# Fitting a nanobody to a Clostridium DUF86 protein

An aspartate at the end of a helix, next door to a tyrosine, was the landmark of this binding site. It belonged to our target, a DUF86 domain-containing protein from Clostridium.

The target sequence: MEQYEEEHIEIIKYLVDTSKTLIEAVDYIEKNLYEFKTREILTIIDEGIESVIVCKKSLKVLPSEKSINKQVSSTEVILHSFMKLRENFYDGDVKQCFKIIEKRLTPEINLWKSNLETNLQSYTIN

The starting nanobody: QVQLVESGGGVVQAGGSLRLSCAASGSTVTIYRMAWYRQAPGNVRRLVAAINLETGKTNYEDSVRGRFTISRDNAENTVSLQMNSLKPEDTAIYYCNVLYQPPGGGEFDDSWGQGTQVTVSS

A model of the two together, with the target as the first chain:
């Protein structure tokens, strides 16, 4: 196996692990939106945004292919949804925060994770 | 680091009105949002109304929409909650909350007032 392929697999494994952490973080945010944990929730949102930015940079290290370019585009969608969540949390619009999580962020991260897992499996099958 | 002074609580009959006030003091901080929360006995403290001080956007819990109005006073970092058509279920301790960034940047933080009792008798 070439050095590039091994690094490619390790980057994808990192991204898959990160996707699981993001799902856990978003679930925690959702369960605590109505409570008074404002500072804690903002910190987790900001950490999520930073994590997604790192994921985007990691994807751009990989060779430019149709599947990787699509994954980068999906990462931007997730980043946008996180930024909208942050904006609405600042506003105290808890109902909109809940809607963003349920209708956008959670489905977007789950799809992003599933696509990464498909890419990883194609390396291990072959 | 931010001090909050709440006022205006009390006892009123159902259908009555009260006006709560919250003044935030703390030099050199940027206050982004001020909000009112309430806690009825045996319940968690929950958001009632909020105002973004940068945009003026307001948000309300559904049960108070149309009856309560949060507004920014001309006085520095002061907001009021006008509570009209009060119901017994509005009985709670009302807390002021401020979301701010400490001087020199860094993580956002919040501060809470001591709370003011609102009691609505039938």

Every structure and binding outcome here came from a predictive model, and none was measured. Residues were numbered sequentially along each chain, not by an antibody scheme.

At the start, that aspartate, target D91, was held by N52, K57 and N59 of the binder's CDR2. In CDR3, binder L99 and F108 lay against target L42 and Y90, while binder D109 paired with target R39. The framework covered target F36 with its own Y37, R45 and W112. Each round mutated the best design so far, which we will call the baseline.

## Round 1: K57→L and N59→P

We begin in CDR2, with K57→L and N59→P. Predicted affinity fell. Binder K57 had formed a salt bridge with target D91, and binder N59 had hydrogen-bonded to that residue's backbone while resting on target G92 and D93. The variant could not be placed with confidence. Neither leucine nor proline offers those polar interactions, so either mutation might have been responsible.

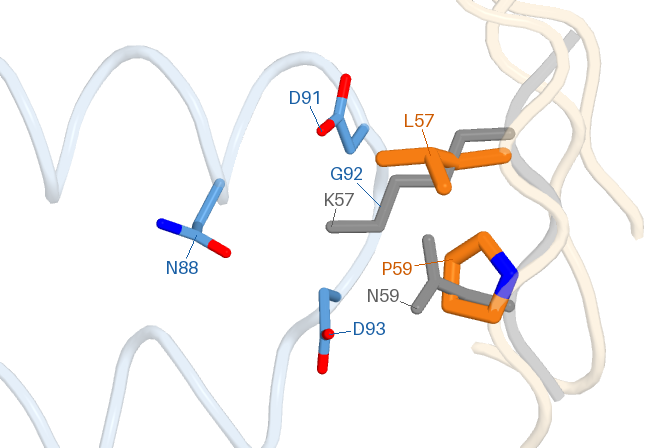
K57→L and N59→P near target D91, G92 and D93, with old side chains in gray, new ones in orange and target residues in blue. In every panel, a dashed line is a polar contact in that particular model; the text counts only contacts that most of the models share.

## Round 2: D110→K

A lone charge reversal in CDR3, D110→K, lowered predicted affinity. Binder D110 had only grazed target F36, T38 and R39, yet the lysine version had no reliable docking position. A positive charge may have been unwelcome so close to the target's arginine.

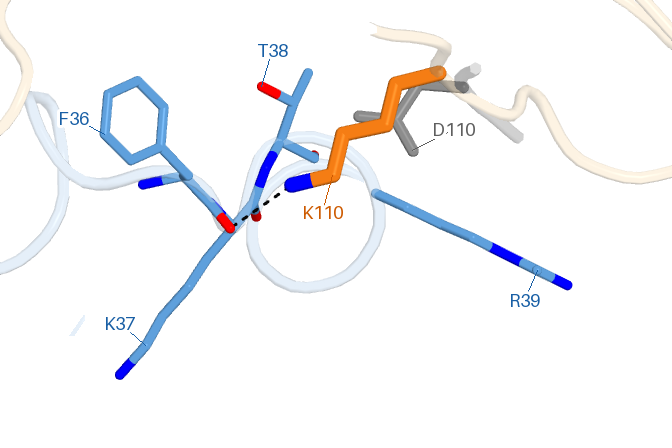
D110→K beside target F36, K37, T38 and R39.

## Round 3: N97→T and D109→N

With N97→T and D109→N, predicted affinity stayed about level. Binder N97 had brushed target T38, whereas the threonine leaned on target F36. At binder position 109, the salt bridge to target R39 gave way to a hydrogen bond, and neighbouring D110 gained packing on target F36 and a hydrogen bond to the R39 backbone. Gains and losses may have cancelled. The starting design remained the baseline.

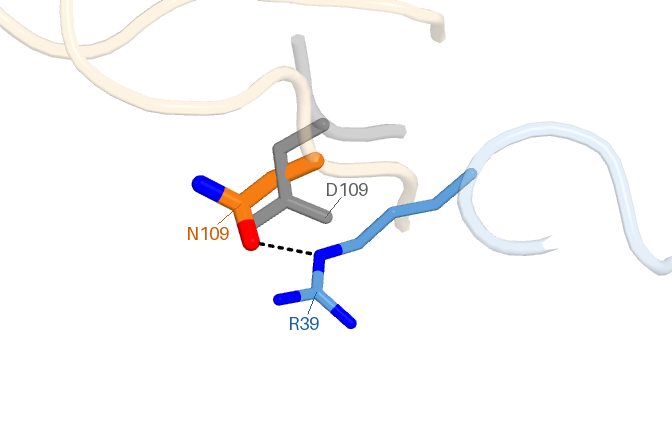
D109→N beside target R39.

## Round 4: R33→Q, G106→K and D109→L

Next came R33→Q, G106→K and D109→L, and predicted affinity rose. In CDR1, binder R33 had made only glancing contact with target T38 and the stretch from F89 to G92. The glutamine hydrogen-bonded to the backbone of target F89 and Y90, a natural job for an amide near a helix end.

Binder L109 still lay against target R39, without the salt bridge, and position 106 had no lasting contact before or after. The glutamine offered the most visible explanation, but it was never tested alone. All three mutations entered the baseline.

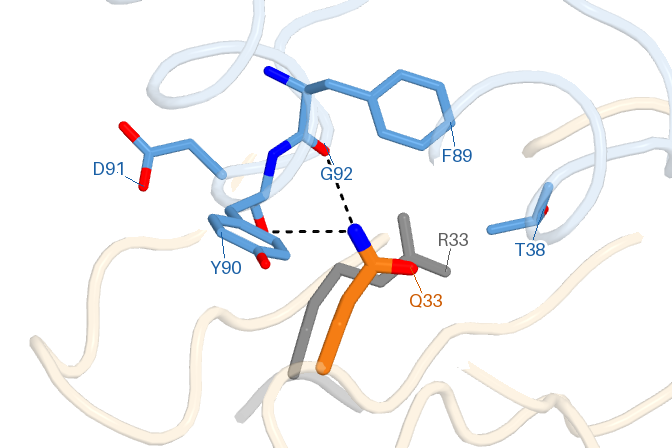
R33→Q with target T38 and the stretch from F89 to G92.

## Round 5: N97→Y and D110→N

Predicted affinity fell sharply with N97→Y and D110→N. Both original binder residues had sat at the fringe of target T38, with D110 also near target R39, and no trustworthy complex emerged for the variant. Tyrosine may have been too bulky where threonine had been tolerated, or the negative charge at 110 may have mattered. The pair was discarded.

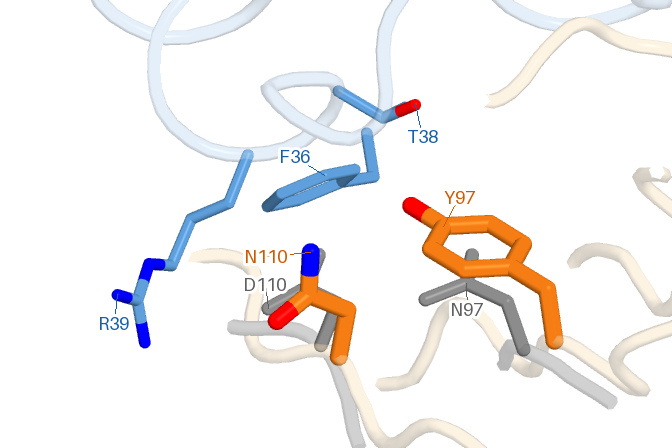
N97→Y and D110→N near target F36, T38 and R39.

## Round 6: A50→Q, N52→F and L99→F

Three enlargements, A50→Q, N52→F and L99→F, sent predicted affinity steeply down. In the baseline, binder A50 had skimmed target D91 and G92, binder N52 had hydrogen-bonded to D91, and binder L99 had nestled against target T38, L42 and Y90. The variant's placement was uncertain. Crowding and a lost hydrogen bond were both plausible causes, and none of the three was kept.

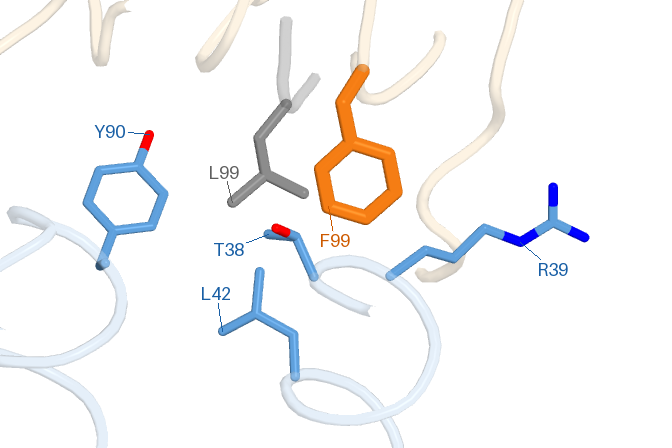
L99→F among target T38, R39, L42 and Y90.

## Round 7: F108→H

The single mutation F108→H raised predicted affinity. The binder's phenylalanine had rested on target L42, R86 and Y90. Histidine kept the L42 contact and added a hydrogen bond to target D46. Around it, binder Y32 came onto target L42, while binder L99 lost its packing on target L42 and Y90, and binder L109 eased off target R39.

So the design improved despite giving up some packing. A small polar ring probably suited this spot, where a greasy patch bordered an acid. H108 joined the baseline.

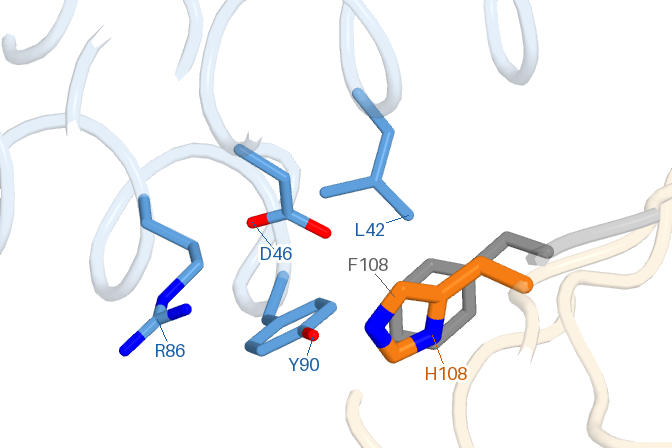
F108→H with target L42, D46, R86 and Y90.

## Round 8: N59→R and L109→W

When N59→R was combined with L109→W, predicted affinity fell a long way. Binder N59 had fitted against the target's D91 to D93 turn, while binder L109 had hardly reached target R39. No dependable arrangement was found for the new side chains. A long arginine may have been unable to reproduce asparagine's close backbone bond, though the tryptophan could also have interfered.

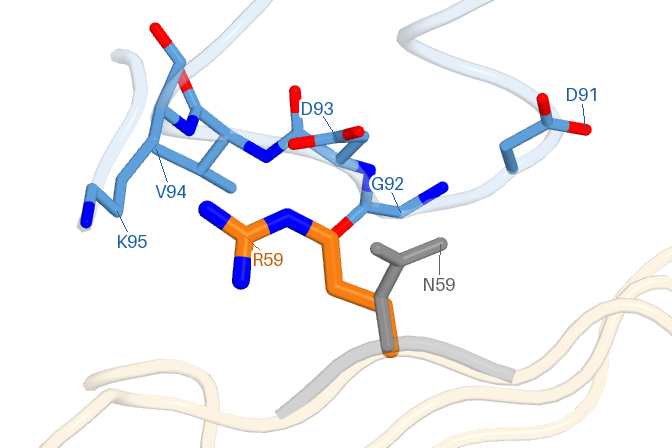
N59→R, superimposed on the earlier design's pose, beside target residues D91 to K95.

## Round 9: Y32→R and L109→Y

Y32→R and L109→Y together brought a rise in predicted affinity. Binder Y32 had touched target L42 and Y90, and the arginine kept only Y90, an aromatic partner of the kind its flat, charged group often favors. Binder Y109 remained as marginal to target R39 as the leucine had been.

The gains appeared elsewhere. Binder L99 recovered its packing on target L42 and Y90, and the backbone of binder H108 hydrogen-bonded to target R39. Perhaps the pair helped CDR3 settle, although neither mutation could be credited alone. Both were carried forward.

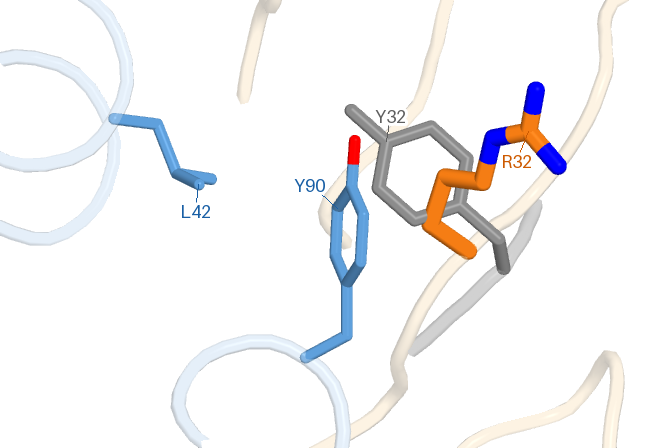
Y32→R beside target L42 and Y90.

## Round 10: H108→Y and D110→K

This round paired H108→Y with D110→K, and predicted affinity dropped heavily. By now binder H108 had been packing on target L42 and Y90 and hydrogen-bonding to target R39, D46 and Y90, while binder D110 lay just within reach of target T38 and R39. The variant had no convincing binding mode. The lysine had already hurt in round 2, and replacing the histidine might have added to the cost.

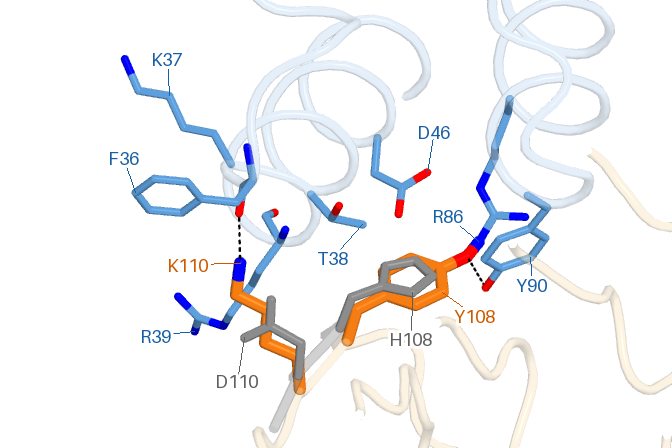
H108→Y and D110→K with target residues including T38, R39, D46 and Y90.

## Round 11: N59→T and D110→K

For N59→T with D110→K, the result was a large fall in predicted affinity. The mutations altered both the binder's contact with the target D91 backbone and its charge near target R39. The complex was too uncertain to show which contacts survived. Repulsion was again a reasonable suspect, but this round could not separate out the threonine's share.

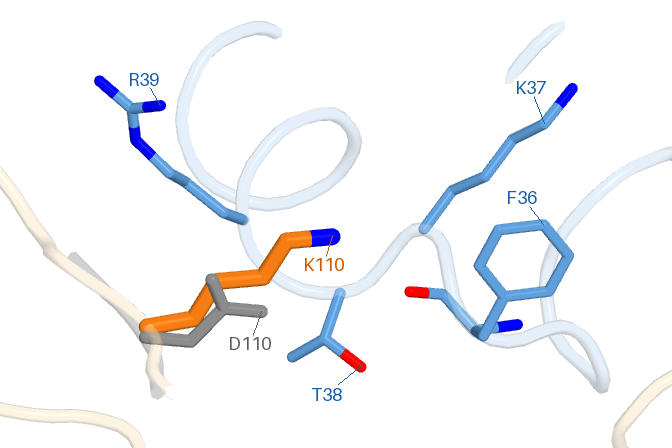
D110→K, overlaid on the earlier design's pose, near target F36, K37, T38 and R39.

## Round 12: N59→T

On its own, N59→T made predicted affinity fall. Like asparagine, the threonine hydrogen-bonded to the backbone of target D91 and sat on G92 and D93. In the framework, however, binder L47 gained packing on target G92 and lost its backbone-to-backbone hydrogen bond with target Y34.

The branched side chain may have nudged the nanobody's seating. The milder loss here also suggested that D110→K had deepened the previous one. N59 stayed.

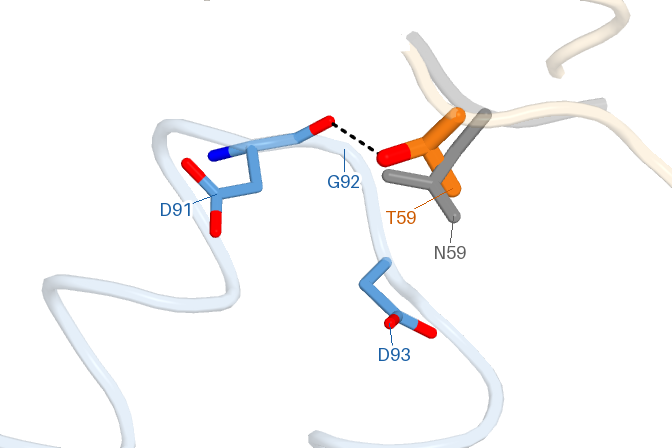
N59→T against target D91, G92 and D93.

## Round 13: N59→D and L99→Y

After N59→D and L99→Y, predicted affinity plunged. The original binder residues had served separate patches, N59 at target D91 to D93 and L99 at target T38, L42 and Y90. With no credible structure for the variant, we can only infer why. Aspartate would have brought a negative charge beside the target's acids, and tyrosine might have overfilled the leucine's space.

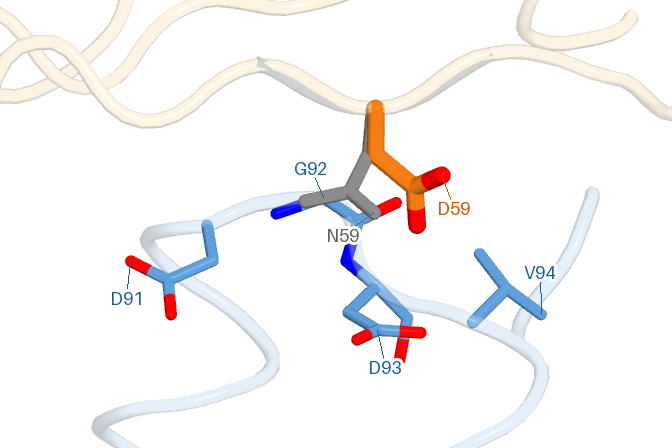
N59→D, placed on the earlier design's pose, beside target residues D91 to V94.

## Round 14: H108→Y

H108→Y was then tried alone, and predicted affinity fell. The binder's tyrosine retained the hydrogen bonds to target D46 and Y90 and packed against target R39, L42, D46 and Y90. Binder N59 even gained contact with target D91. What disappeared was the backbone hydrogen bond from position 108 to target R39.

Histidine had now outperformed both phenylalanine and tyrosine, which suggested that compactness mattered alongside polarity. It remained in the baseline.

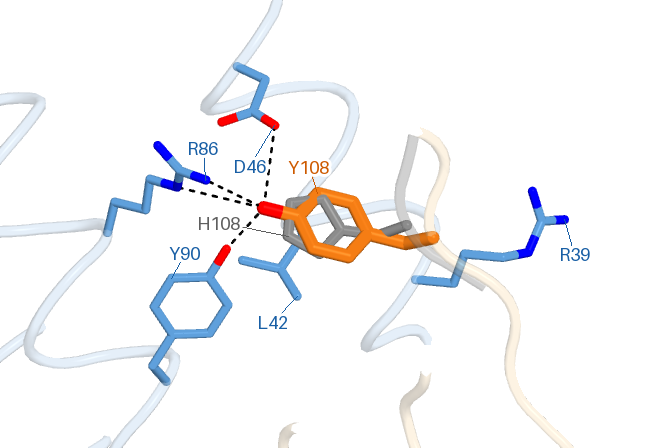
H108→Y among target R39, L42, D46, R86 and Y90.

## Round 15: L53→G and E54→L

Two adjacent CDR2 mutations, L53→G and E54→L, lifted predicted affinity. Neither binder position held a steady contact before or after, so the contacts did not explain the gain. Glycine might have relaxed the loop, or removing glutamate might have helped near an acidic surface. Both mutations were adopted.

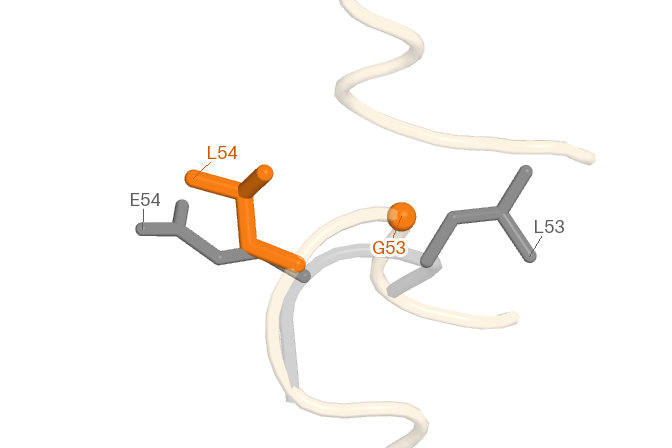
L53→G and E54→L, with no target residue near enough to draw.

## Round 16: N52→F

With N52→F alone, predicted affinity fell sharply. Binder N52 had hydrogen-bonded to target E87 and D91 while touching target Y90, and the variant could not be docked reliably. Phenylalanine probably put a bulky, nonpolar ring where the target's acids needed a hydrogen-bond donor. The mutation was dropped.

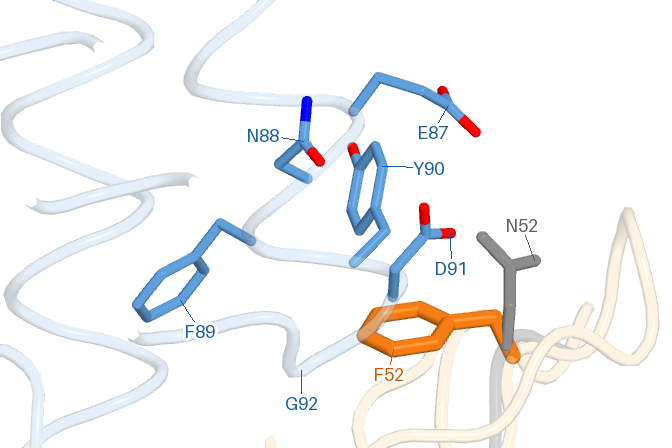
N52→F, laid over the earlier design's pose, with target residues E87 to G92.

## The final design and what this target favored

The best design was the baseline from round 15, with predicted affinity far above the start and a confidently modelled interface. Relative to the starting nanobody, it carried Y32→R, R33→Q, L53→G, E54→L, G106→K, F108→H and D109→Y.

Its sequence: QVQLVESGGGVVQAGGSLRLSCAASGSTVTIRQMAWYRQAPGNVRRLVAAINGLTGKTNYEDSVRGRFTISRDNAENTVSLQMNSLKPEDTAIYYCNVLYQPPGGKEHYDSWGQGTQVTVSS

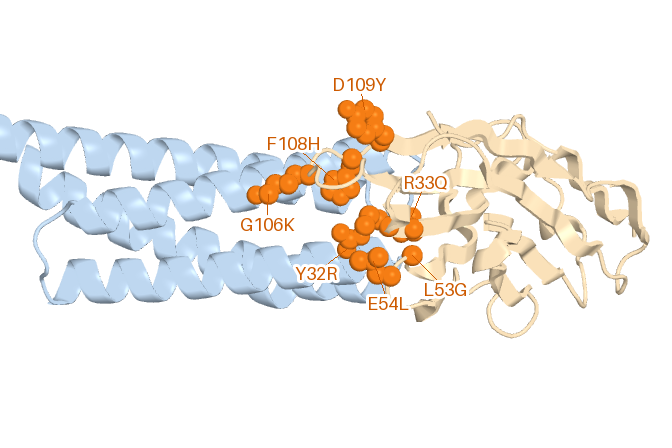
The final complex, with the target in pale blue, the binder in pale orange and side chains that differ from the start as orange spheres.

So what did this target want? Around target D91, the predictions favored precisely placed polar groups. Asparagines at binder positions 52 and 59 each beat a replacement tested alone. Lysine at 57 supplied a salt bridge and glutamine at 33 reached the target's backbone, though their support came only from combined mutations.

At target L42 and Y90, the predictions favored modest size: leucine at binder position 99 and histidine at 108, within reach of target D46, with binder R32 alongside Y90. The framework completed the modelled interface, with binder Y37, R45 and W112 on target F36, binder L47 bonded to target Y34 and binder D62 paired with target K95, although none of these was varied.

Binder position 109 did not need its salt bridge, whereas 110 was best left as aspartate. The things to avoid, by these predictions, were lysine at 110, phenylalanine at 52, a larger ring at 108, any of the tested replacements at 59 and, less certainly, aromatic bulk at 97 or 99.